# Designing a minibinder against a DUF3782 protein

The target was the DUF3782 domain-containing protein from Thermoprotei.

Target sequence: MVIALREFSSLKEFIKSIDDEINELRKGLGELLRKLEEVRIRAEQERKIRELLSKLGRELPSALPNVIDFKNTRLILNPTPEQEVSSLEQAVESINNRVTYLQAIRKDLEVLGASDIEVKVVVIYVEGLPRIILLKM

Starting binder: MPRTAEEAVRDFDEANARFLAADEEDENEALPEAVAALRRYGRYFYENPDEEDPEHLIRFREGLANILKALQ

Predicted starting complex, target first:
């Protein structure tokens, strides 16, 4: 668990930081979706080729094991297009969930109304997401 | 995850329709739902290639283009 603390001079400045992160995440999401589509096209082409060869009686051997699981991470050596698609889908899901969470926080803060009052805002981030908001009036 | 082609299409069409109909503020909430639906739709037909046809591919590509346009 990674904990970070940031201070803002107002709730408005904190909300702006949320909007800035959402915008940056949306840019990254677009890049991931474009790459995912490119890789999915390759994966579909590879599947069609394997099906054609199978119909001609030329079955390709099963892929050798290419995944090494360490304690904290996974190595995939020379990933197949399918392995790449699955990995990119996880990245897309992760970013999409983060955007959803940040949007929910922003909406919650709008319920408090527009705060023009400058108060010290201390935000505790856990795993890079705002978890606790301290208002010091 | 959709369990049938019909469910995948319905899930995608509903999320995409809300996204396309949304005004500026509602678009922000609808966009992640559209992305999630697109991902599930694409995964379903990738795992069920015998159920794929040109209509489903076109639907996927149009949905992706709409999402990418909104992300620009």

All structures and effects described here are predictions from a structural model, plausible but not verified by experiment.

## Candidate 1

The binder changed from E to K at position 29 and L to N at position 68. E29 had formed a salt bridge with target K107, while L68, on helix 3, lay against target G30, L33 and R34. Predicted affinity was greatly reduced, and the starting design remained the reference. No reliable binding arrangement emerged; the reversed charge, the lost hydrophobic packing or both could have been responsible.

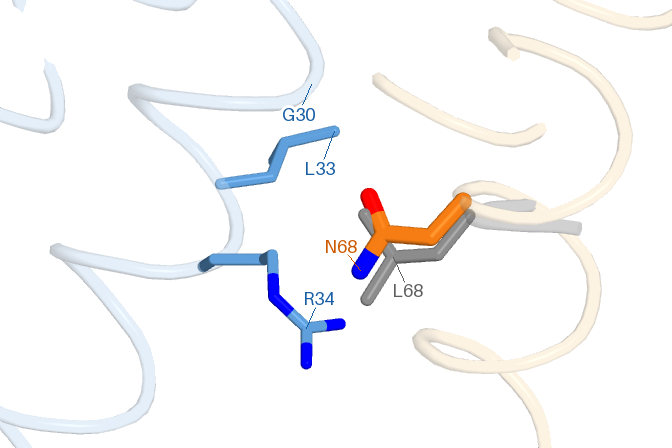
L to N at position 68, with the old side chain gray, the new one orange, and target G30, L33 and R34 blue. Here and below, any dashes link polar atoms that lie close in one sampled model; some don't hold up in repeat predictions, and the text doesn't count them.

## Candidate 2

N to L at position 28 replaced a helix 2 residue joined to target Q103 by a backbone hydrogen bond. With this change, the binder was predicted to hold the target about as firmly, and the reference stood. Leucine packed against target R26 and made a backbone hydrogen bond there, while binder E29 took over Q103, apparently an even trade.

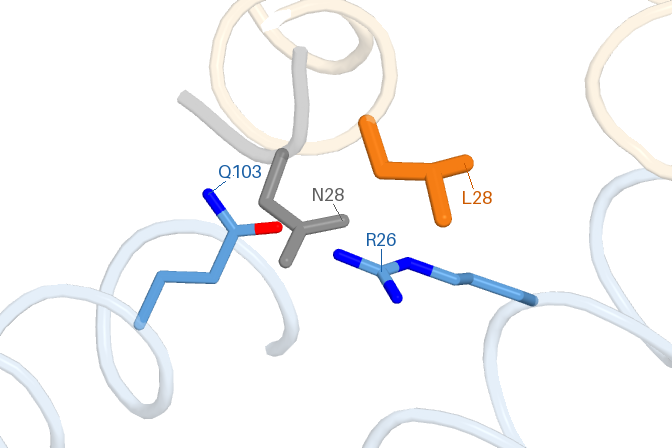
N to L at position 28, with target R26 and Q103.

## Candidate 3

R to M at position 39 altered a helix 2 residue resting on target E89. Modelled binding improved, and this became the reference. Methionine kept E89 and reached target L36 and V92, suggesting that this patch suited a nonpolar chain. On helix 3, binder L57 gained contact with target E44, and binder R61 with target E37 and I41.

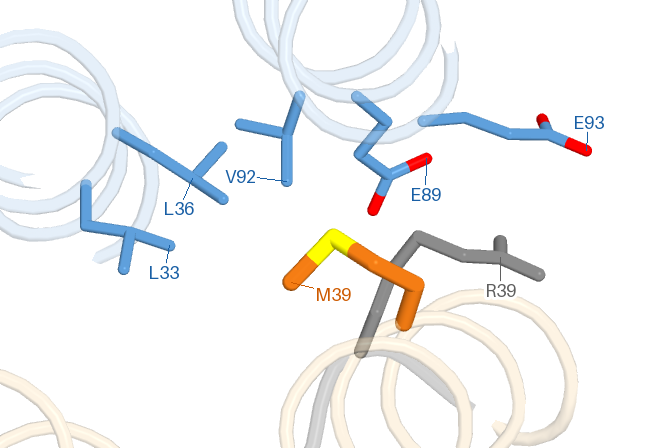
R to M at position 39, with target L33, L36, E89, V92 and E93.

## Candidate 4

Y to R at position 46 came with N to D at position 66. Y46, on helix 2, had leaned on target E82; N66 had no regular partner. Predicted affinity improved, and both changes were carried forward.

Arginine lay along target E82 and S86 and formed a salt bridge with E89, while D66 stayed unengaged. Binder R43 gave up target E89, and binder R61 left target E37. A positive charge among glutamates plausibly helped, although neither change was tested alone.

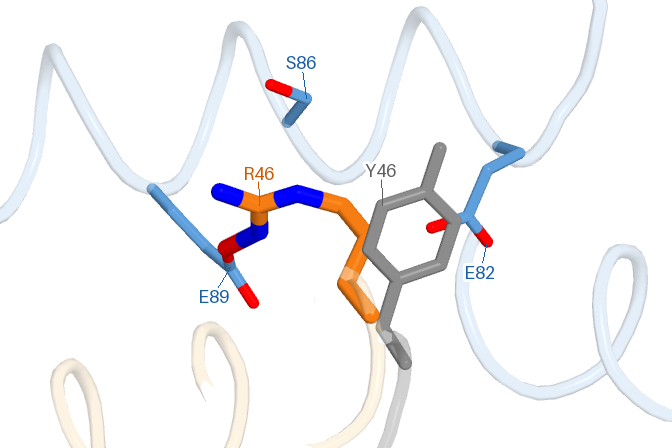
Y to R at position 46, with target E82, S86 and E89.

## Candidate 5

The changes were E to D at position 52, in a loop, and R to A at position 61, on helix 3. The old residues had formed salt bridges with target R47 and E44, respectively. The binder was expected to hold the target about as firmly, so the reference stayed. Aspartate preserved its bridge and alanine made no lasting contact, implying that the E44 bridge contributed little.

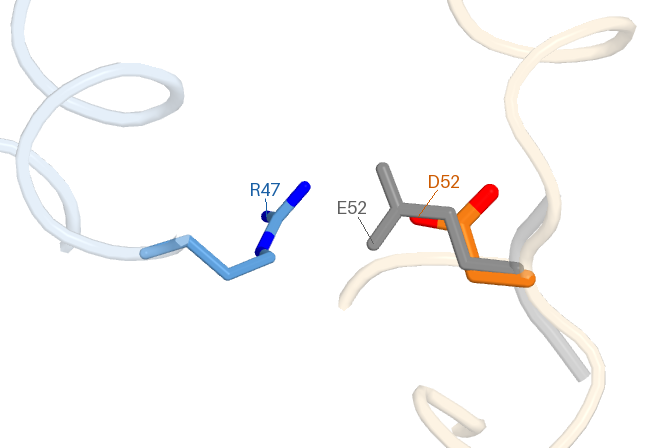
E to D at position 52, with target R47.

## Candidate 6

F to E at position 60 accompanied Q to W at position 72. F60, on helix 3, had rested against target R40, whereas the terminal Q72 had no stable contact. Computed binding deteriorated sharply, and neither change was kept. E60 still touched R40 and added a salt bridge to it; W72 found no partner. Charge pairing probably could not replace the aromatic surface, though tryptophan may have contributed.

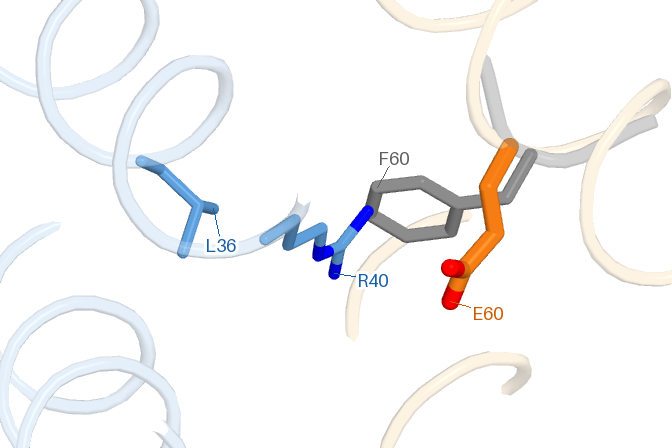
F to E at position 60, with target L36 and R40.

## Candidate 7

E to R at position 52 and R to Q at position 61 replaced the partners of target R47 and E44. Predicted affinity was essentially unchanged, leaving the reference in place. R52 lay against the like-charged R47 but paired with target E82, perhaps balancing repulsion with attraction. Q61 had no persistent contact, so the E44 bridge again looked dispensable.

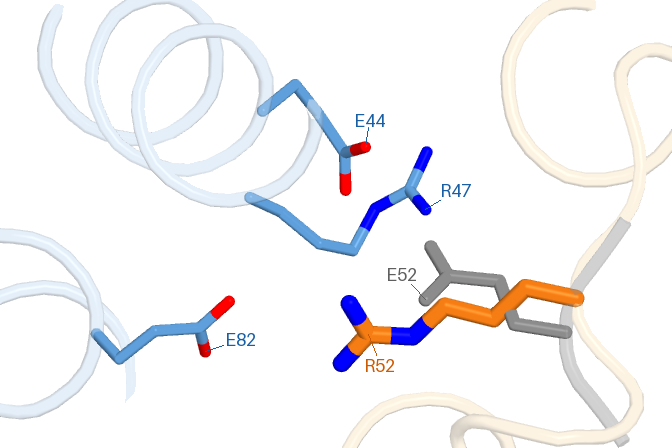
E to R at position 52, with target E44, R47 and E82.

## Candidate 8

This candidate combined R to D at position 43, E to D at position 52 and R to N at position 61. The old residues had paired with target E93, R47 and E44, respectively. The modelled binder held the target less firmly and was set aside.

D43, on helix 2, sat near target E89 and E93, making repulsion a likely cause. However, D52 also disengaged, N61 only grazed target R40, and binder M39 and R46 lost some packing, although binder L71 gained target G30.

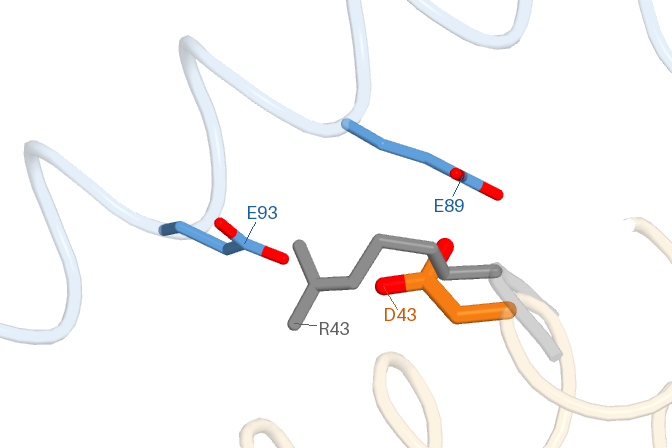
R to D at position 43, with target E89 and E93.

## Candidate 9

M to L at position 39, I to R at position 58 and L to N at position 64 came together. M39 had touched target L36, E89, V92 and E93; on helix 3, I58 had no regular partner and L64 met target L33 and E37. Predicted binding improved, and all three entered the reference.

L39 kept methionine's contacts except L36, and R58 remained unengaged. N64 hydrogen-bonded to E37 and the backbone of L33, so an amide may have suited this partly polar spot. Binder G42, R43 and R46 also gained contacts with target R40, E89 and V85, respectively, while binder E52 lost target R47 and binder L68 lost target L33. No single change could be credited.

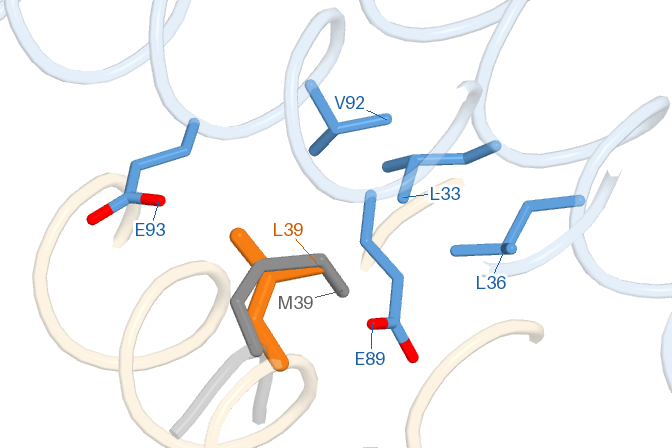
M to L at position 39, with target L33, L36, E89, V92 and E93.

## Candidate 10

L to D at position 71 altered the end of helix 3, where leucine covered target R26 and L29. Computed affinity fell steeply, and leucine was retained. The complex had no dependable geometry. Despite the nearby arginine, a short carboxylate was probably a poor substitute for hydrophobic packing.

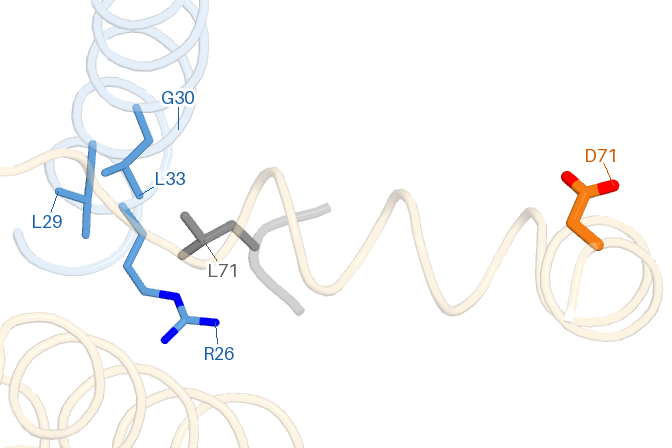
L to D at position 71, overlaid on the reference pose, with target R26, L29, G30 and L33.

## Candidate 11

The changes were R to Y at position 43, L to Y at position 57 and L to R at position 68. R43 had bridged target E89 and E93, L57 had touched target I41 and E44, and L68 had met target G30 and R34. The binder was predicted to hold the target far less firmly, and the reference stood.

Y43 merely brushed E89, and Y57 kept only I41. R68 lay against target L33 and R34 and paired with E37, while binder R46 lost target E82 and V85. The new salt bridge apparently could not offset the combined losses.

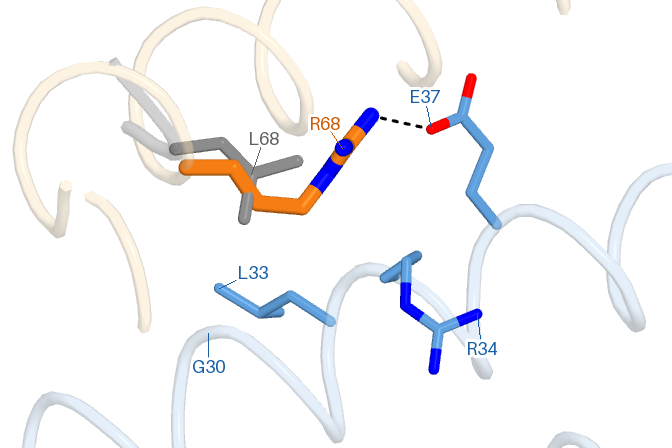
L to R at position 68, with target G30, L33, R34 and E37.

## Candidate 12

V to D at position 9 joined L to A at position 38 and R to D at position 43. V9, on helix 1, had no steady partner on the target, L38 skimmed target L33, and R43 paired with target E89 and E93. Modelled binding deteriorated severely, and none was kept. No convincing complex emerged. Repulsion at position 43 would fit candidate 8, but the other changes might also have loosened the binder's fold.

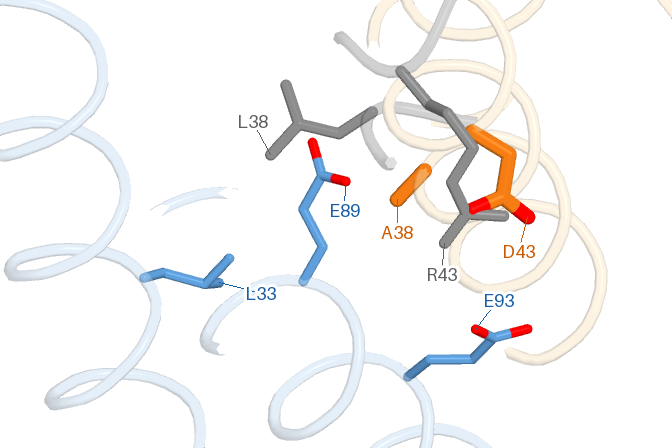
R to D at position 43 and L to A at position 38, overlaid on the reference pose, with target L33, E89 and E93.

## Candidate 13

L to Q at position 39 replaced the leucine lying against target E89, V92 and E93. Predicted affinity was reduced, so leucine stayed. Glutamine kept V92 and hydrogen-bonded to target R40, but binder R43 lost target E93 and binder F60 lost target L36. As in candidate 3, the site seemed to prefer an aliphatic chain to a polar one.

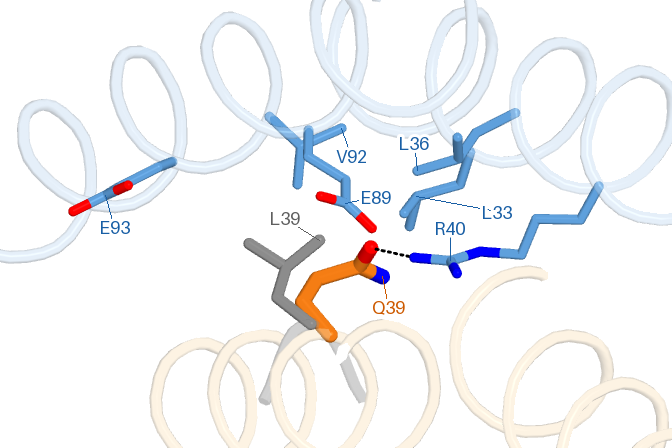
L to Q at position 39, with target L33, L36, R40, E89, V92 and E93.

## Candidate 14

L to W at position 68 enlarged the side chain facing target G30 and R34. With tryptophan, the binder was expected to hold the target much less firmly, and the change was dropped. The binder could not be placed with confidence. The hollow left by glycine may have accommodated leucine but not an indole ring.

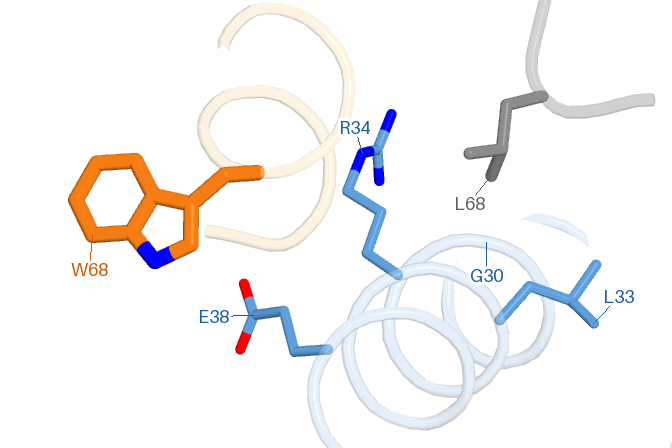
L to W at position 68, overlaid on the reference pose, with target G30, L33, R34 and E38.

## Candidate 15

Helix 3 received L to M at position 57, F to L at position 60 and L to Q at position 71. L57 had contacted target I41 and E44, F60 target L36, E37 and R40, and L71 target R26 and L29. Computed binding deteriorated greatly, and the reference remained. No trustworthy arrangement resulted. Hydrophobic packing probably suffered, though the individual effects could not be separated.

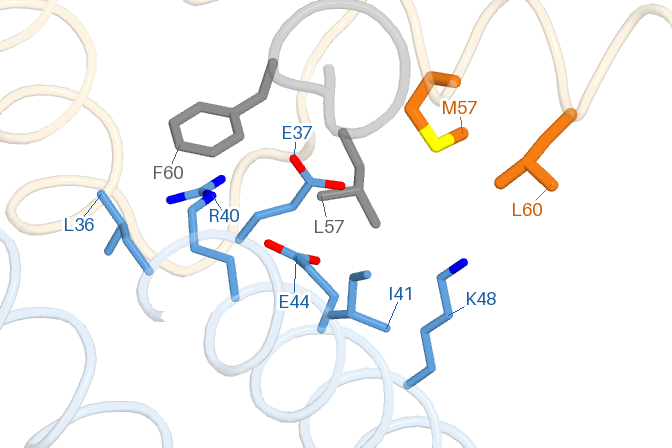
F to L at position 60 and L to M at position 57, overlaid on the reference pose, with target L36, E37, R40, I41, E44 and K48.

## Candidate 16

E to L at position 52 changed a loop residue that by then had no persistent target contact. Predicted affinity was sharply reduced, and glutamate stayed. There was no well-defined complex, and the contacts did not explain why. Since aspartate and arginine had been tolerated in candidates 5 and 7, the loop may have needed a polar residue.

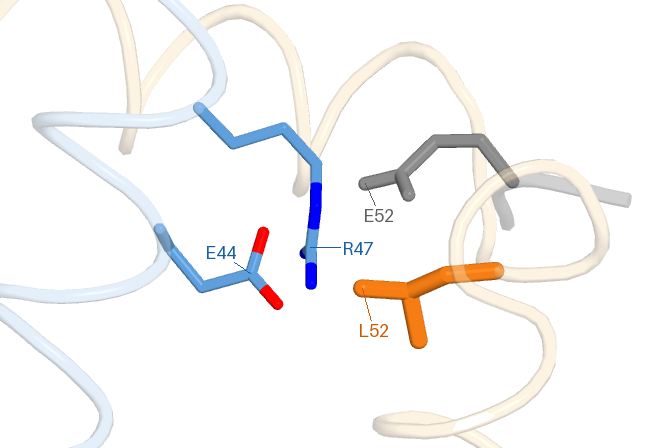
E to L at position 52, overlaid on the reference pose, with target E44 and R47.

## Candidate 17

L to F at position 39 came with R to H at position 46. L39 had touched target E89, V92 and E93; R46, although near the like-charged target R40, had bridged target E82 and E89 and lain along V85 and S86. The modelled binder held the target far less firmly, and neither change was kept. Its placement was uncertain. Phenylalanine may have crowded its site, while the shorter, mostly neutral histidine probably could not sustain the salt bridges.

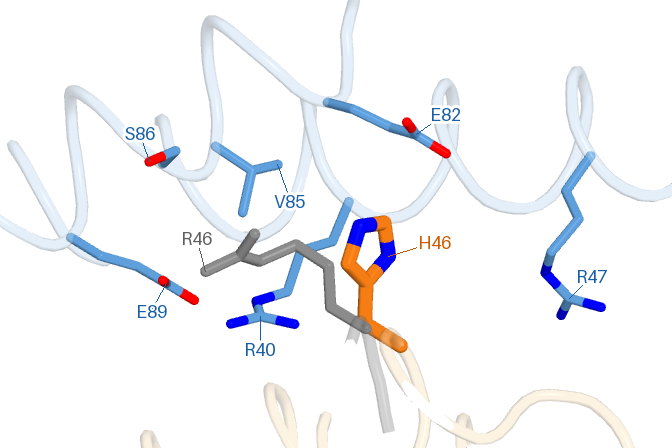
R to H at position 46, with target R40, R47, E82, V85, S86 and E89.

## What the predictions favored

Candidate 9 was the best design, predicted to bind far better than the start. It carried L39, R46, R58, N64 and D66.

Final binder: MPRTAEEAVRDFDEANARFLAADEEDENEALPEAVAALLRYGRYFRENPDEEDPEHLRRFREGNADILKALQ

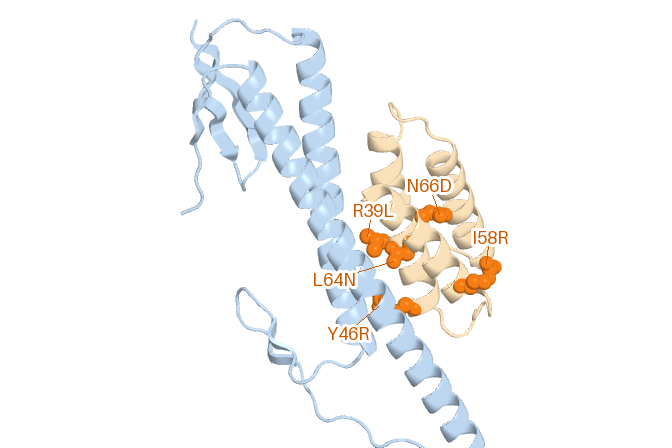
The final complex, with the target pale blue, the binder pale orange and side chains differing from the start as orange spheres.

Binder helices 2 and 3 carried the interface. On helix 2, the predictions favored leucine or methionine at position 39, against target V92, and arginines at 43 and 46, facing target E82, E89 and E93. On helix 3, they favored leucines at 68 and 71, against the target stretch from R26 to R34. Binder L57, F60 and the hydrogen-bonding N64 also looked worth keeping, though they were only changed in combinations.

The predictions argued against acidic residues at binder positions 43, 60 and 71, glutamine at 39, leucine at 52, and bulky rings at 68 and possibly 39. New salt bridges did not rescue candidates that gave up hydrophobic side chains at 60 or 68.